# Substitutions in a nanobody against a Nocardia DUF4878 protein

The starting design is a 115-residue nanobody, modelled with its three binding loops (CDR1, CDR2 and CDR3) and part of its framework against the target, a DUF4878 domain-containing protein from Nocardia. Every structure and outcome here comes from computer prediction, with no binding measured.

Target sequence, possibly one domain of the protein: MNRTNRALHALVTVSLPVLVLSGCGGTDAEAGKAGEPTESALRAEATKMTDALADHDYAAAYRFRSARCKLTLNEDDYVASMAQLYDGRDLKSKPARITVTTSGSTGTVTVEHSDARAGQDDTKPKTWTFIDGQWRFDNC

Starting nanobody: EVQLVESGGGLVQTGDSLRLSCAASGSIFGLLAMAWFRQAPGKQRELVARVRNDGSTEYADFAKVRFTISRDTAKQTVYLQMSSLRPEDTAVYYCAVLTPFHAYWGQGTQVTVSS

The two are predicted to dock like this:
Amino acid sequence: MNRTNRALHALVTVSLPVLVLSGCGGTDAEAGKAGEPTESALRAEATKMTDALADHDYAAAYRFRSARCKLTLNEDDYVASMAQLYDGRDLKSKPARITVTTSGSTGTVTVEHSDARAGQDDTKPKTWTFIDGQWRFDNC
Amino acid sequence: EVQLVESGGGLVQTGDSLRLSCAASGSIFGLLAMAWFRQAPGKQRELVARVRNDGSTEYADFAKVRFTISRDTAKQTVYLQMSSLRPEDTAVYYCAVLTPFHAYWGQGTQVTVSS
């Protein structure tokens, strides 16, 4: 592995909450403030779940599900199903388009991929709910 | 888009058998399992049984001996054969089609088991 990607692994800019300024009036959208049902918090959580799916880390994606959604679909079944849907897809060459809206403790997220298999995706808006200080995938 | 048509519920006596069926129509992205859930008055909805795409099954403890789930893959239809019914089995029984992005639910069919 001889890409100078290691120097480029300083995607430390991602770890810089530099991106935090845009929606928060100069305040970091810090994890410690995740107790607020904001649109920026929903976008952050939805992005993390989407990135986990793109990385084929389905166990990580499962953790974003609400307790209610976990009761209808256990982790092993979720992981097996997501592997059938996502394994072999290149979801990193072009970033997903993520659209979020909020109304109080309810949010709606749409994720659109652009790879060759994107036409098979369910792109209907998905419900997220703010529960115990965190946004959770709650479309079940 | 996805539609579930349930049938087979009703009023029966203790010890009777009953067969529920549920047909799913439409294209289902990411289908992983078809299942039956039930909800008695004042209780949370609970799994009765599921059958996965690979044919494997899972049963709640109360159902393992007396109930059998099966599927006709060609018809996208799931069945629940219930035997030796008891008053405790009285509930609304819901068909479910499960995907990782969405759960589709039928309207429910009432099963009432009299003493």

Residues are numbered sequentially along each chain, not by an antibody scheme. In CDR3, Pro100 and Phe101 rest against a helical stretch that includes the target's Met82, while His102 hydrogen-bonds to its Asn139. In CDR2, Arg52 forms a salt bridge with target Asp77. CDR1 contributes Phe29 and Leu32, and the framework's Phe37 and Trp105 lie against target Thr72.

Each mutant carries one substitution in the nanobody and is compared with the parent, meaning the best design so far.

## Pro100→Ile

What happens when this CDR3 proline becomes a branched hydrophobic residue?

Result: The substitution is predicted to be harmful. Pro100 packs against the target's Tyr78, Ser81 and Met82, and its backbone hydrogen-bonds to Arg65. The mutant cannot be placed reliably, so its contacts are unknown. Proline restricts the backbone, and isoleucine may let the loop lose its shape.

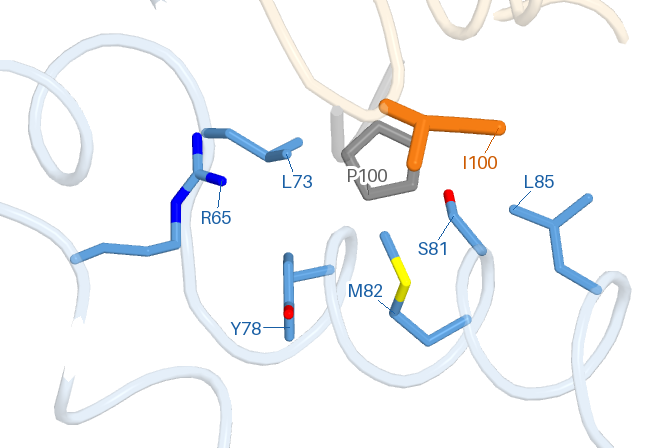
Pro100→Ile near target Arg65, Tyr78, Ser81 and Met82, with the old side chain gray, the new one orange and target residues blue. Each close-up shows one of several predicted models, with close polar atoms joined by dashes; some don't hold up in repeat predictions, and the text doesn't count them.

## Phe29→Trp

How does a larger aromatic ring fare in CDR1?

Result: The mutant scores about level with the parent, which stays. Tryptophan keeps phenylalanine's contacts with target Leu85, Gln120 and Asp121, reaches Asp122 and adds a hydrogen bond to the Gln120 backbone. Extra contacts need not make a better design.

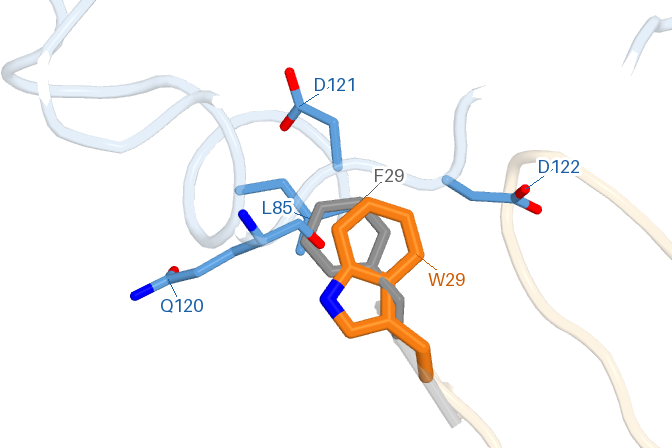
Phe29→Trp with target Leu85, Gln120, Asp121 and Asp122.

## Glu58→Tyr

What is the effect of exchanging a CDR2 acid for an aromatic residue?

Result: This mutant scores below the parent. Glu58 only grazes the target's Asn74, and the tyrosine version has no dependable pose. So faint a contact does not explain the loss, though a small polar partner may suit glutamate better than a bulky ring.

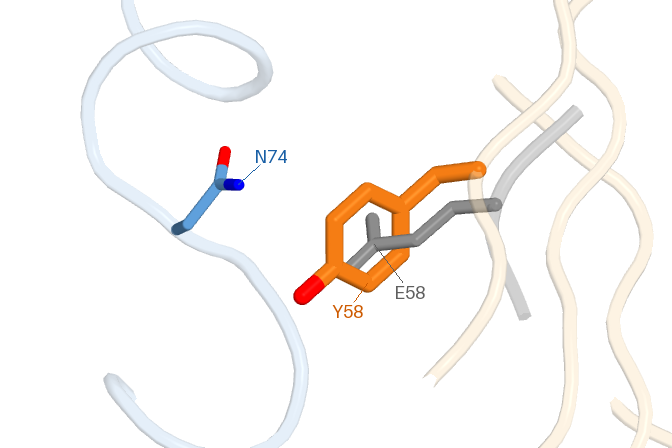
Glu58→Tyr beside target Asn74.

## Pro100→Tyr

How does the CDR3 proline compare with tyrosine?

Result: Tyrosine is predicted to be very harmful. Proline's fit against target Tyr78, Ser81 and Met82 gives way to a complex too uncertain to interpret. Like isoleucine, tyrosine both frees the backbone and adds bulk, and either could be responsible.

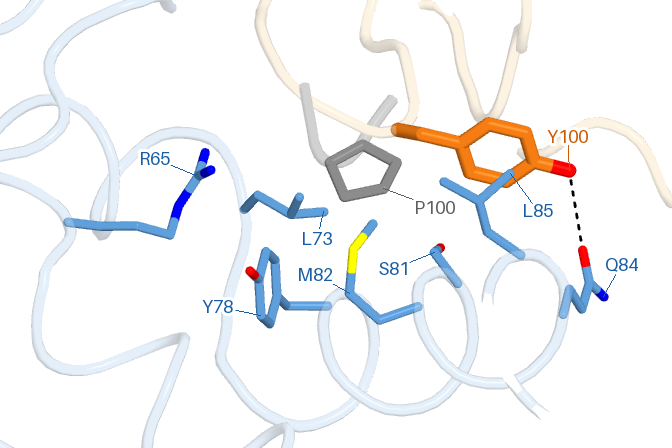
Pro100→Tyr with target residues including Tyr78, Ser81, Met82 and Leu85.

## Leu32→Ile

Does it matter where this CDR1 side chain branches?

Result: The substitution is predicted to be helpful, and Ile32 is carried forward. Both isomers pack against target Leu73, Asp77 and Ser81, so the contacts do not account for the gain. Branching nearer the backbone may give a snugger fit or a steadier loop.

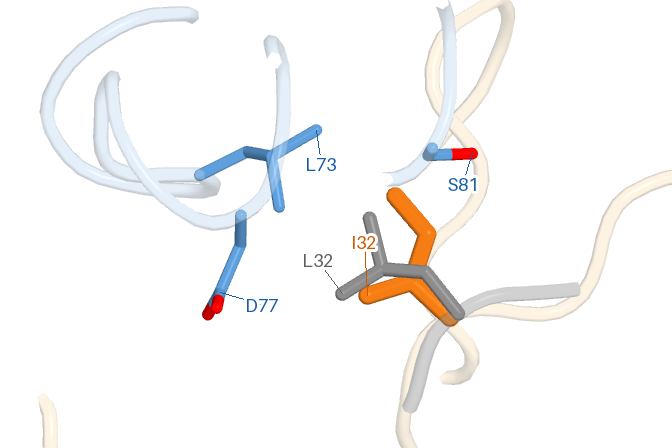
Leu32→Ile with target Leu73, Asp77 and Ser81.

## Pro100→Ile alongside Ile32

How does isoleucine at this CDR3 position fare in the new parent?

Result: It scores far below the parent. Proline still lies against target Tyr78, Ser81 and Met82, with its backbone bonded to Arg65, whereas the mutant again has no trustworthy placement. The change in CDR1 has not made proline dispensable.

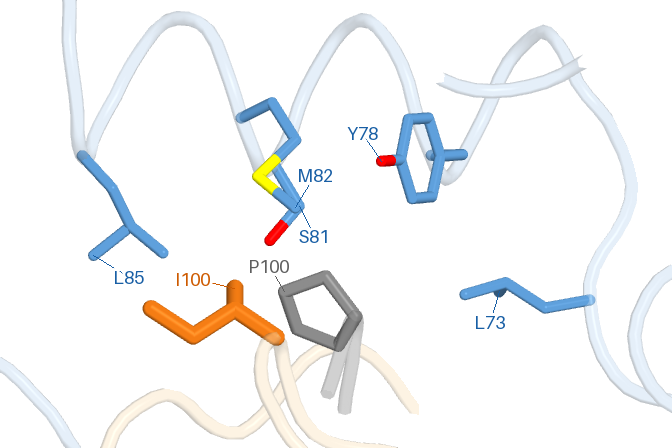
Pro100→Ile, laid onto the earlier design's pose, near target Tyr78, Ser81, Met82 and Leu85.

## Arg50→His

What follows from shortening this basic CDR2 residue to a mostly neutral ring?

Result: The change is predicted to be harmless but brings no gain, so Arg50 stays. Arginine hydrogen-bonds to the backbone of target Thr72, while histidine gives up that bond and merely brushes Asp77. The bond appears to be optional.

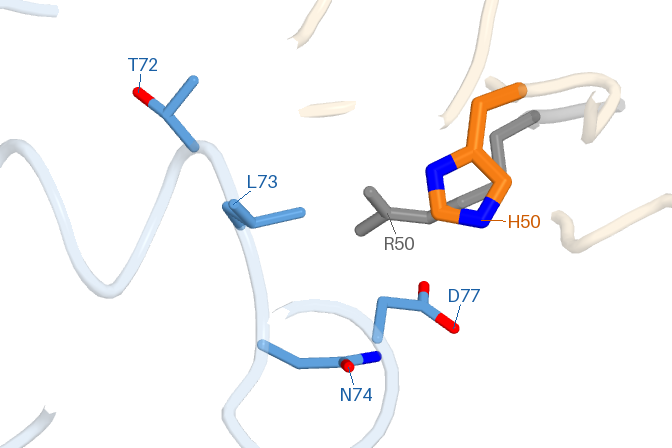
Arg50→His with target Thr72, Leu73, Asn74 and Asp77.

## Phe101→Ile

How does an aliphatic side chain compare with this CDR3 ring?

Result: The mutant falls far below the parent. Phe101 packs among the target's Met82, Leu85, Tyr86 and Lys126, and its backbone hydrogen-bonds to Asn139. With isoleucine, the prediction finds no convincing pose. This largely hydrophobic site seems to need the reach and flat face of a ring.

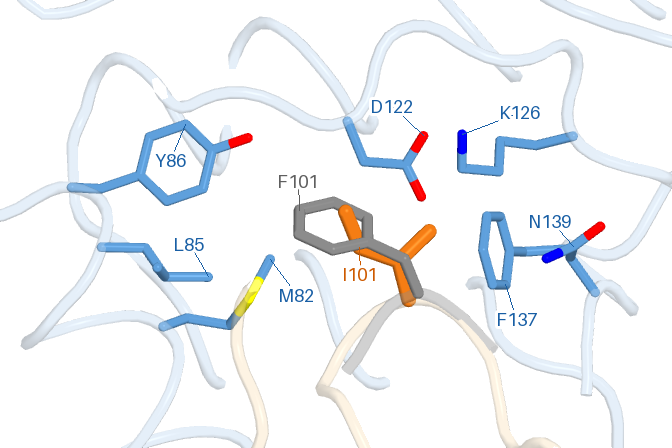
Phe101→Ile with target residues including Met82, Leu85, Tyr86 and Lys126.

## Phe29→Ser

What if the CDR1 phenylalanine becomes small and polar?

Result: Serine is predicted to be harmless, and the parent is kept. Phenylalanine's packing on target Gln120 and Asp121 shrinks to a light touch on Gln120. Elsewhere, Pro100 gains contact with target Leu85, and Phe101 with Phe137. Since neither tryptophan nor serine shifts the outcome, position 29 probably contributes little.

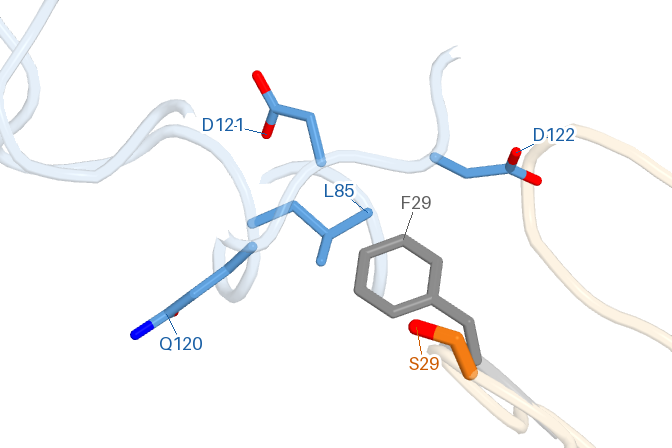
Phe29→Ser with target Leu85, Gln120, Asp121 and Asp122.

## His102→Tyr

What does a larger ring do at this CDR3 position?

Result: Tyrosine is predicted to be harmful. Histidine hydrogen-bonds to target Asn139, whereas tyrosine packs against Lys124, Lys126 and Asn139 without that bond. At this polar spot, added packing apparently cannot replace a well-placed hydrogen bond.

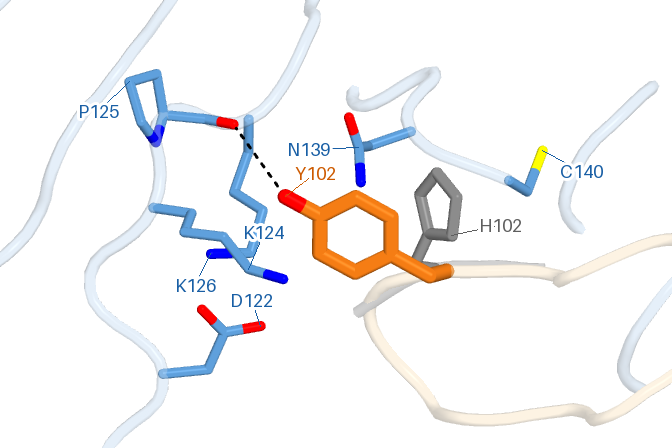
His102→Tyr with target residues including Lys124, Lys126 and Asn139.

## His102→Asp

What does a short acid do at the same position?

Result: This mutant scores above the parent, and Asp102 is carried forward. Aspartate keeps the hydrogen bond to target Asn139 and adds a salt bridge with Lys126, which seems to outweigh the like charge of nearby Asp122. Pro100 also picks up target Leu85, and Phe101 picks up Phe137, although both contacts appeared with Phe29→Ser without benefit.

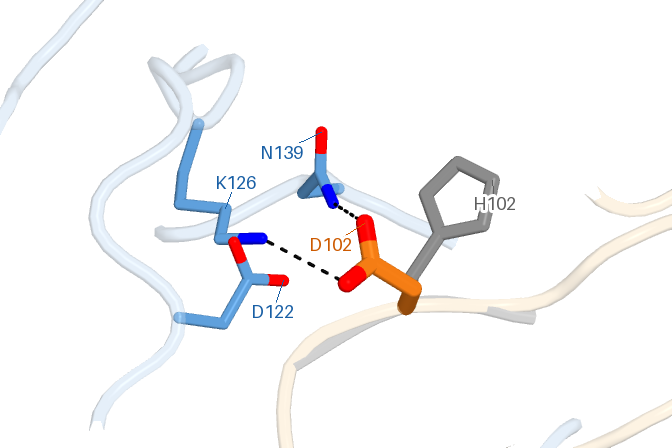
His102→Asp with target Asp122, Lys126 and Asn139.

## Pro100→Ile alongside Ile32 and Asp102

With its CDR3 neighbour changed, how does position 100 respond to isoleucine?

Result: The substitution is predicted to be very harmful. Isoleucine keeps proline's packing on target Met82 and Leu85 and adds Ser81, but loses the backbone bond to Arg65. Phe101 trades target Met82 and Phe137 for Leu85 and Asp122. Ile32 also leaves target Asp77, and Glu1 gains a salt bridge with Lys124. The shift of Phe101 suggests that proline helps position that ring.

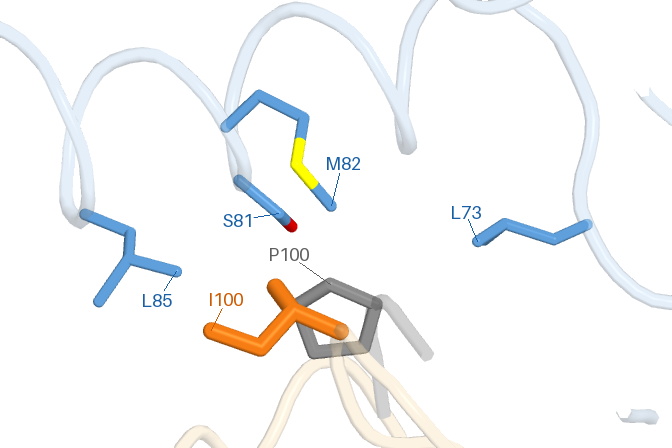
Pro100→Ile with target Leu73, Ser81, Met82 and Leu85.

## Thr99→Lys

What comes of putting a long, positive side chain just before the CDR3 proline?

Result: Lysine is predicted to be helpful and joins the parent. Like threonine, it hardly contacts target Leu73. Ile32 loses its packing on target Asp77, and Pro100 its backbone bond to Arg65, so the contacts leave the gain unexplained. They do suggest that proline's value lies in something other than that bond.

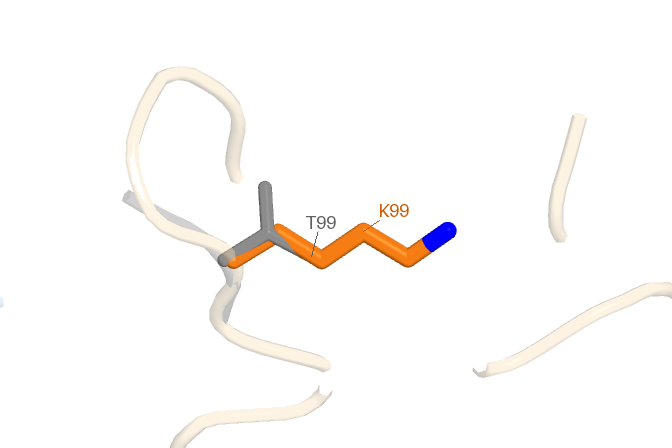
Thr99→Lys, with no target residue close enough to be drawn.

## Leu98→Val

How does a shorter hydrophobic side chain fare near the start of CDR3?

Result: The mutant scores above the parent, so Val98 is kept. Leucine packs on target Thr72, while valine reaches both Thr72 and Leu73. The framework's Phe37 also gains contact with target Leu71. A more compact residue may let this face of the nanobody settle closer.

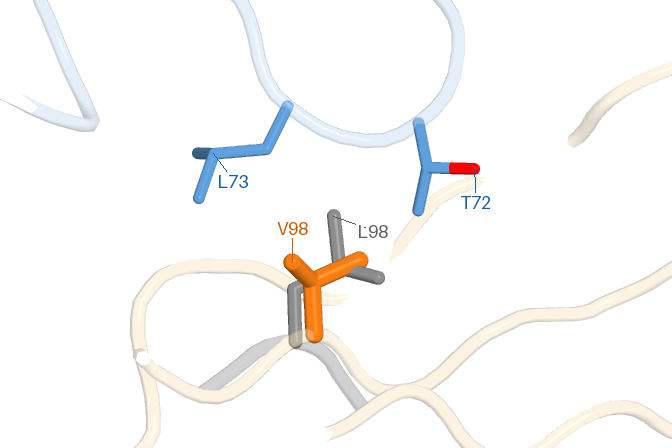
Leu98→Val with target Thr72 and Leu73.

## Asp102→Tyr

How does tyrosine compare with the acid now at this CDR3 position?

Result: It scores far below the parent. Tyrosine hydrogen-bonds to target Asp122 and packs on Asp122 and Lys126, but forfeits the salt bridge with Lys126 and the bond to Asn139. Those interactions appear to matter more than relieving the repulsion from Asp122. Both tyrosine mutants lose the Asn139 bond that histidine and aspartate make.

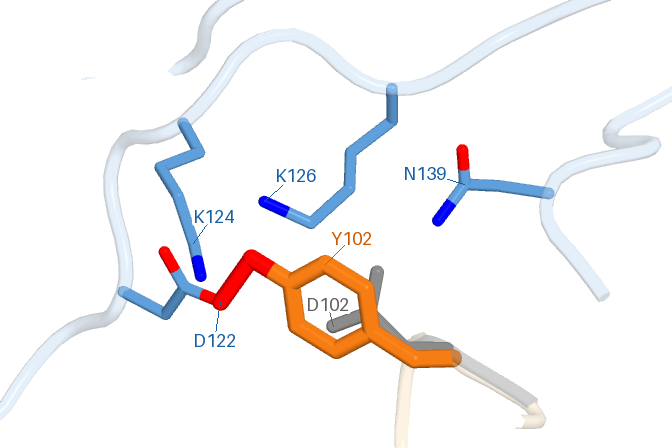
Asp102→Tyr with target Asp122, Lys124, Lys126 and Asn139.

## Phe101→Ile in the remodelled CDR3

With positions 98, 99 and 102 changed, what does isoleucine do here?

Result: It is predicted to be very harmful. Phenylalanine now touches target Leu53, Met82, Tyr86, Lys126 and Phe137. Isoleucine keeps the backbone bond to Asn139 but packs only on Asp122 and Lys126. Pro100 gains target Ser81, while Asp102 loses its salt bridge. The ring probably both fills the hydrophobic site and holds its neighbour in place.

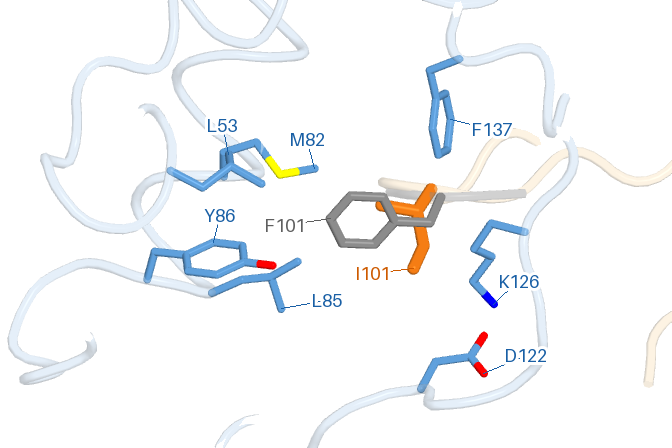
Phe101→Ile with target residues including Leu53, Met82, Tyr86 and Phe137.

## Arg52→His

What is the effect of histidine in place of this CDR2 arginine?

Result: The mutant scores far below the parent, which is retained. Histidine still packs on target Asp77, but offers a hydrogen bond where arginine makes a salt bridge. New contacts from Ile32 to Asp77 and from Arg50 to the target's Leu71 backbone do not compensate. Unlike position 50, this position seems to need arginine's charge or reach.

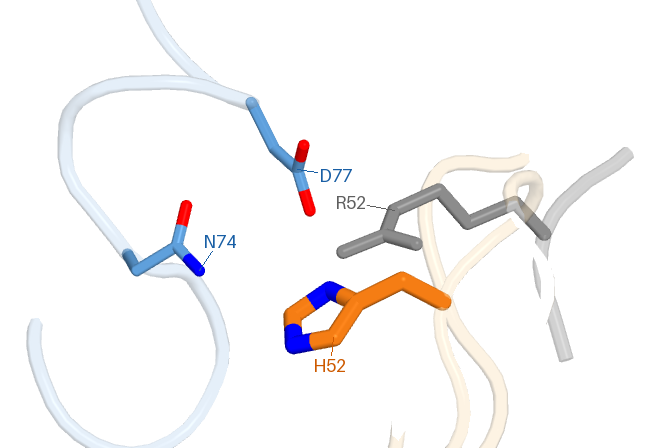
Arg52→His with target Asn74 and Asp77.

## The resulting design

The best design carries Leu32→Ile, Leu98→Val, Thr99→Lys and His102→Asp. It scores far above the starting nanobody, and its interface is predicted with confidence.

Final nanobody: EVQLVESGGGLVQTGDSLRLSCAASGSIFGLIAMAWFRQAPGKQRELVARVRNDGSTEYADFAKVRFTISRDTAKQTVYLQMSSLRPEDTAVYYCAVVKPFDAYWGQGTQVTVSS

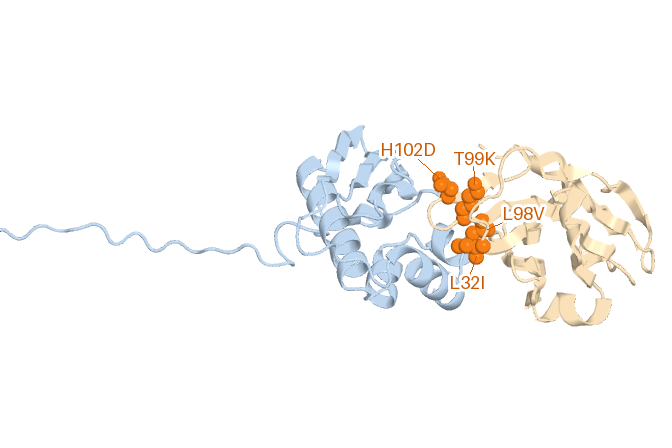
The whole final complex, with the target pale blue, the nanobody pale orange and the side chains that differ from the start as orange spheres.

## What this target wants from a binder

The predictions favor an interface built around CDR3. An aromatic ring, Phe101, sits among target Leu53, Met82, Tyr86 and Phe137. Before it, Pro100 rests on the target's helix at Leu85 and probably shapes the loop. After it, a short acid, Asp102, pairs with target Lys126 and hydrogen-bonds to Asn139.

They also favor a long, positive side chain, Arg52, opposite target Asp77, and compact, branched hydrophobic residues, Ile32 and Val98, against target Leu73. Lysine is preferred to threonine at 99, for reasons the contacts do not reveal. Glu58, which hydrogen-bonds to target Asn74 in the final model, is worth keeping. The framework adds contacts around target Leu71, Thr72 and Cys140, though these positions were not varied.

Nanobody position 29 tolerates both large and small side chains, and position 50 accepts histidine. The predictions argue against isoleucine or tyrosine at 100, isoleucine at 101, tyrosine at 58 or 102, and histidine at 52.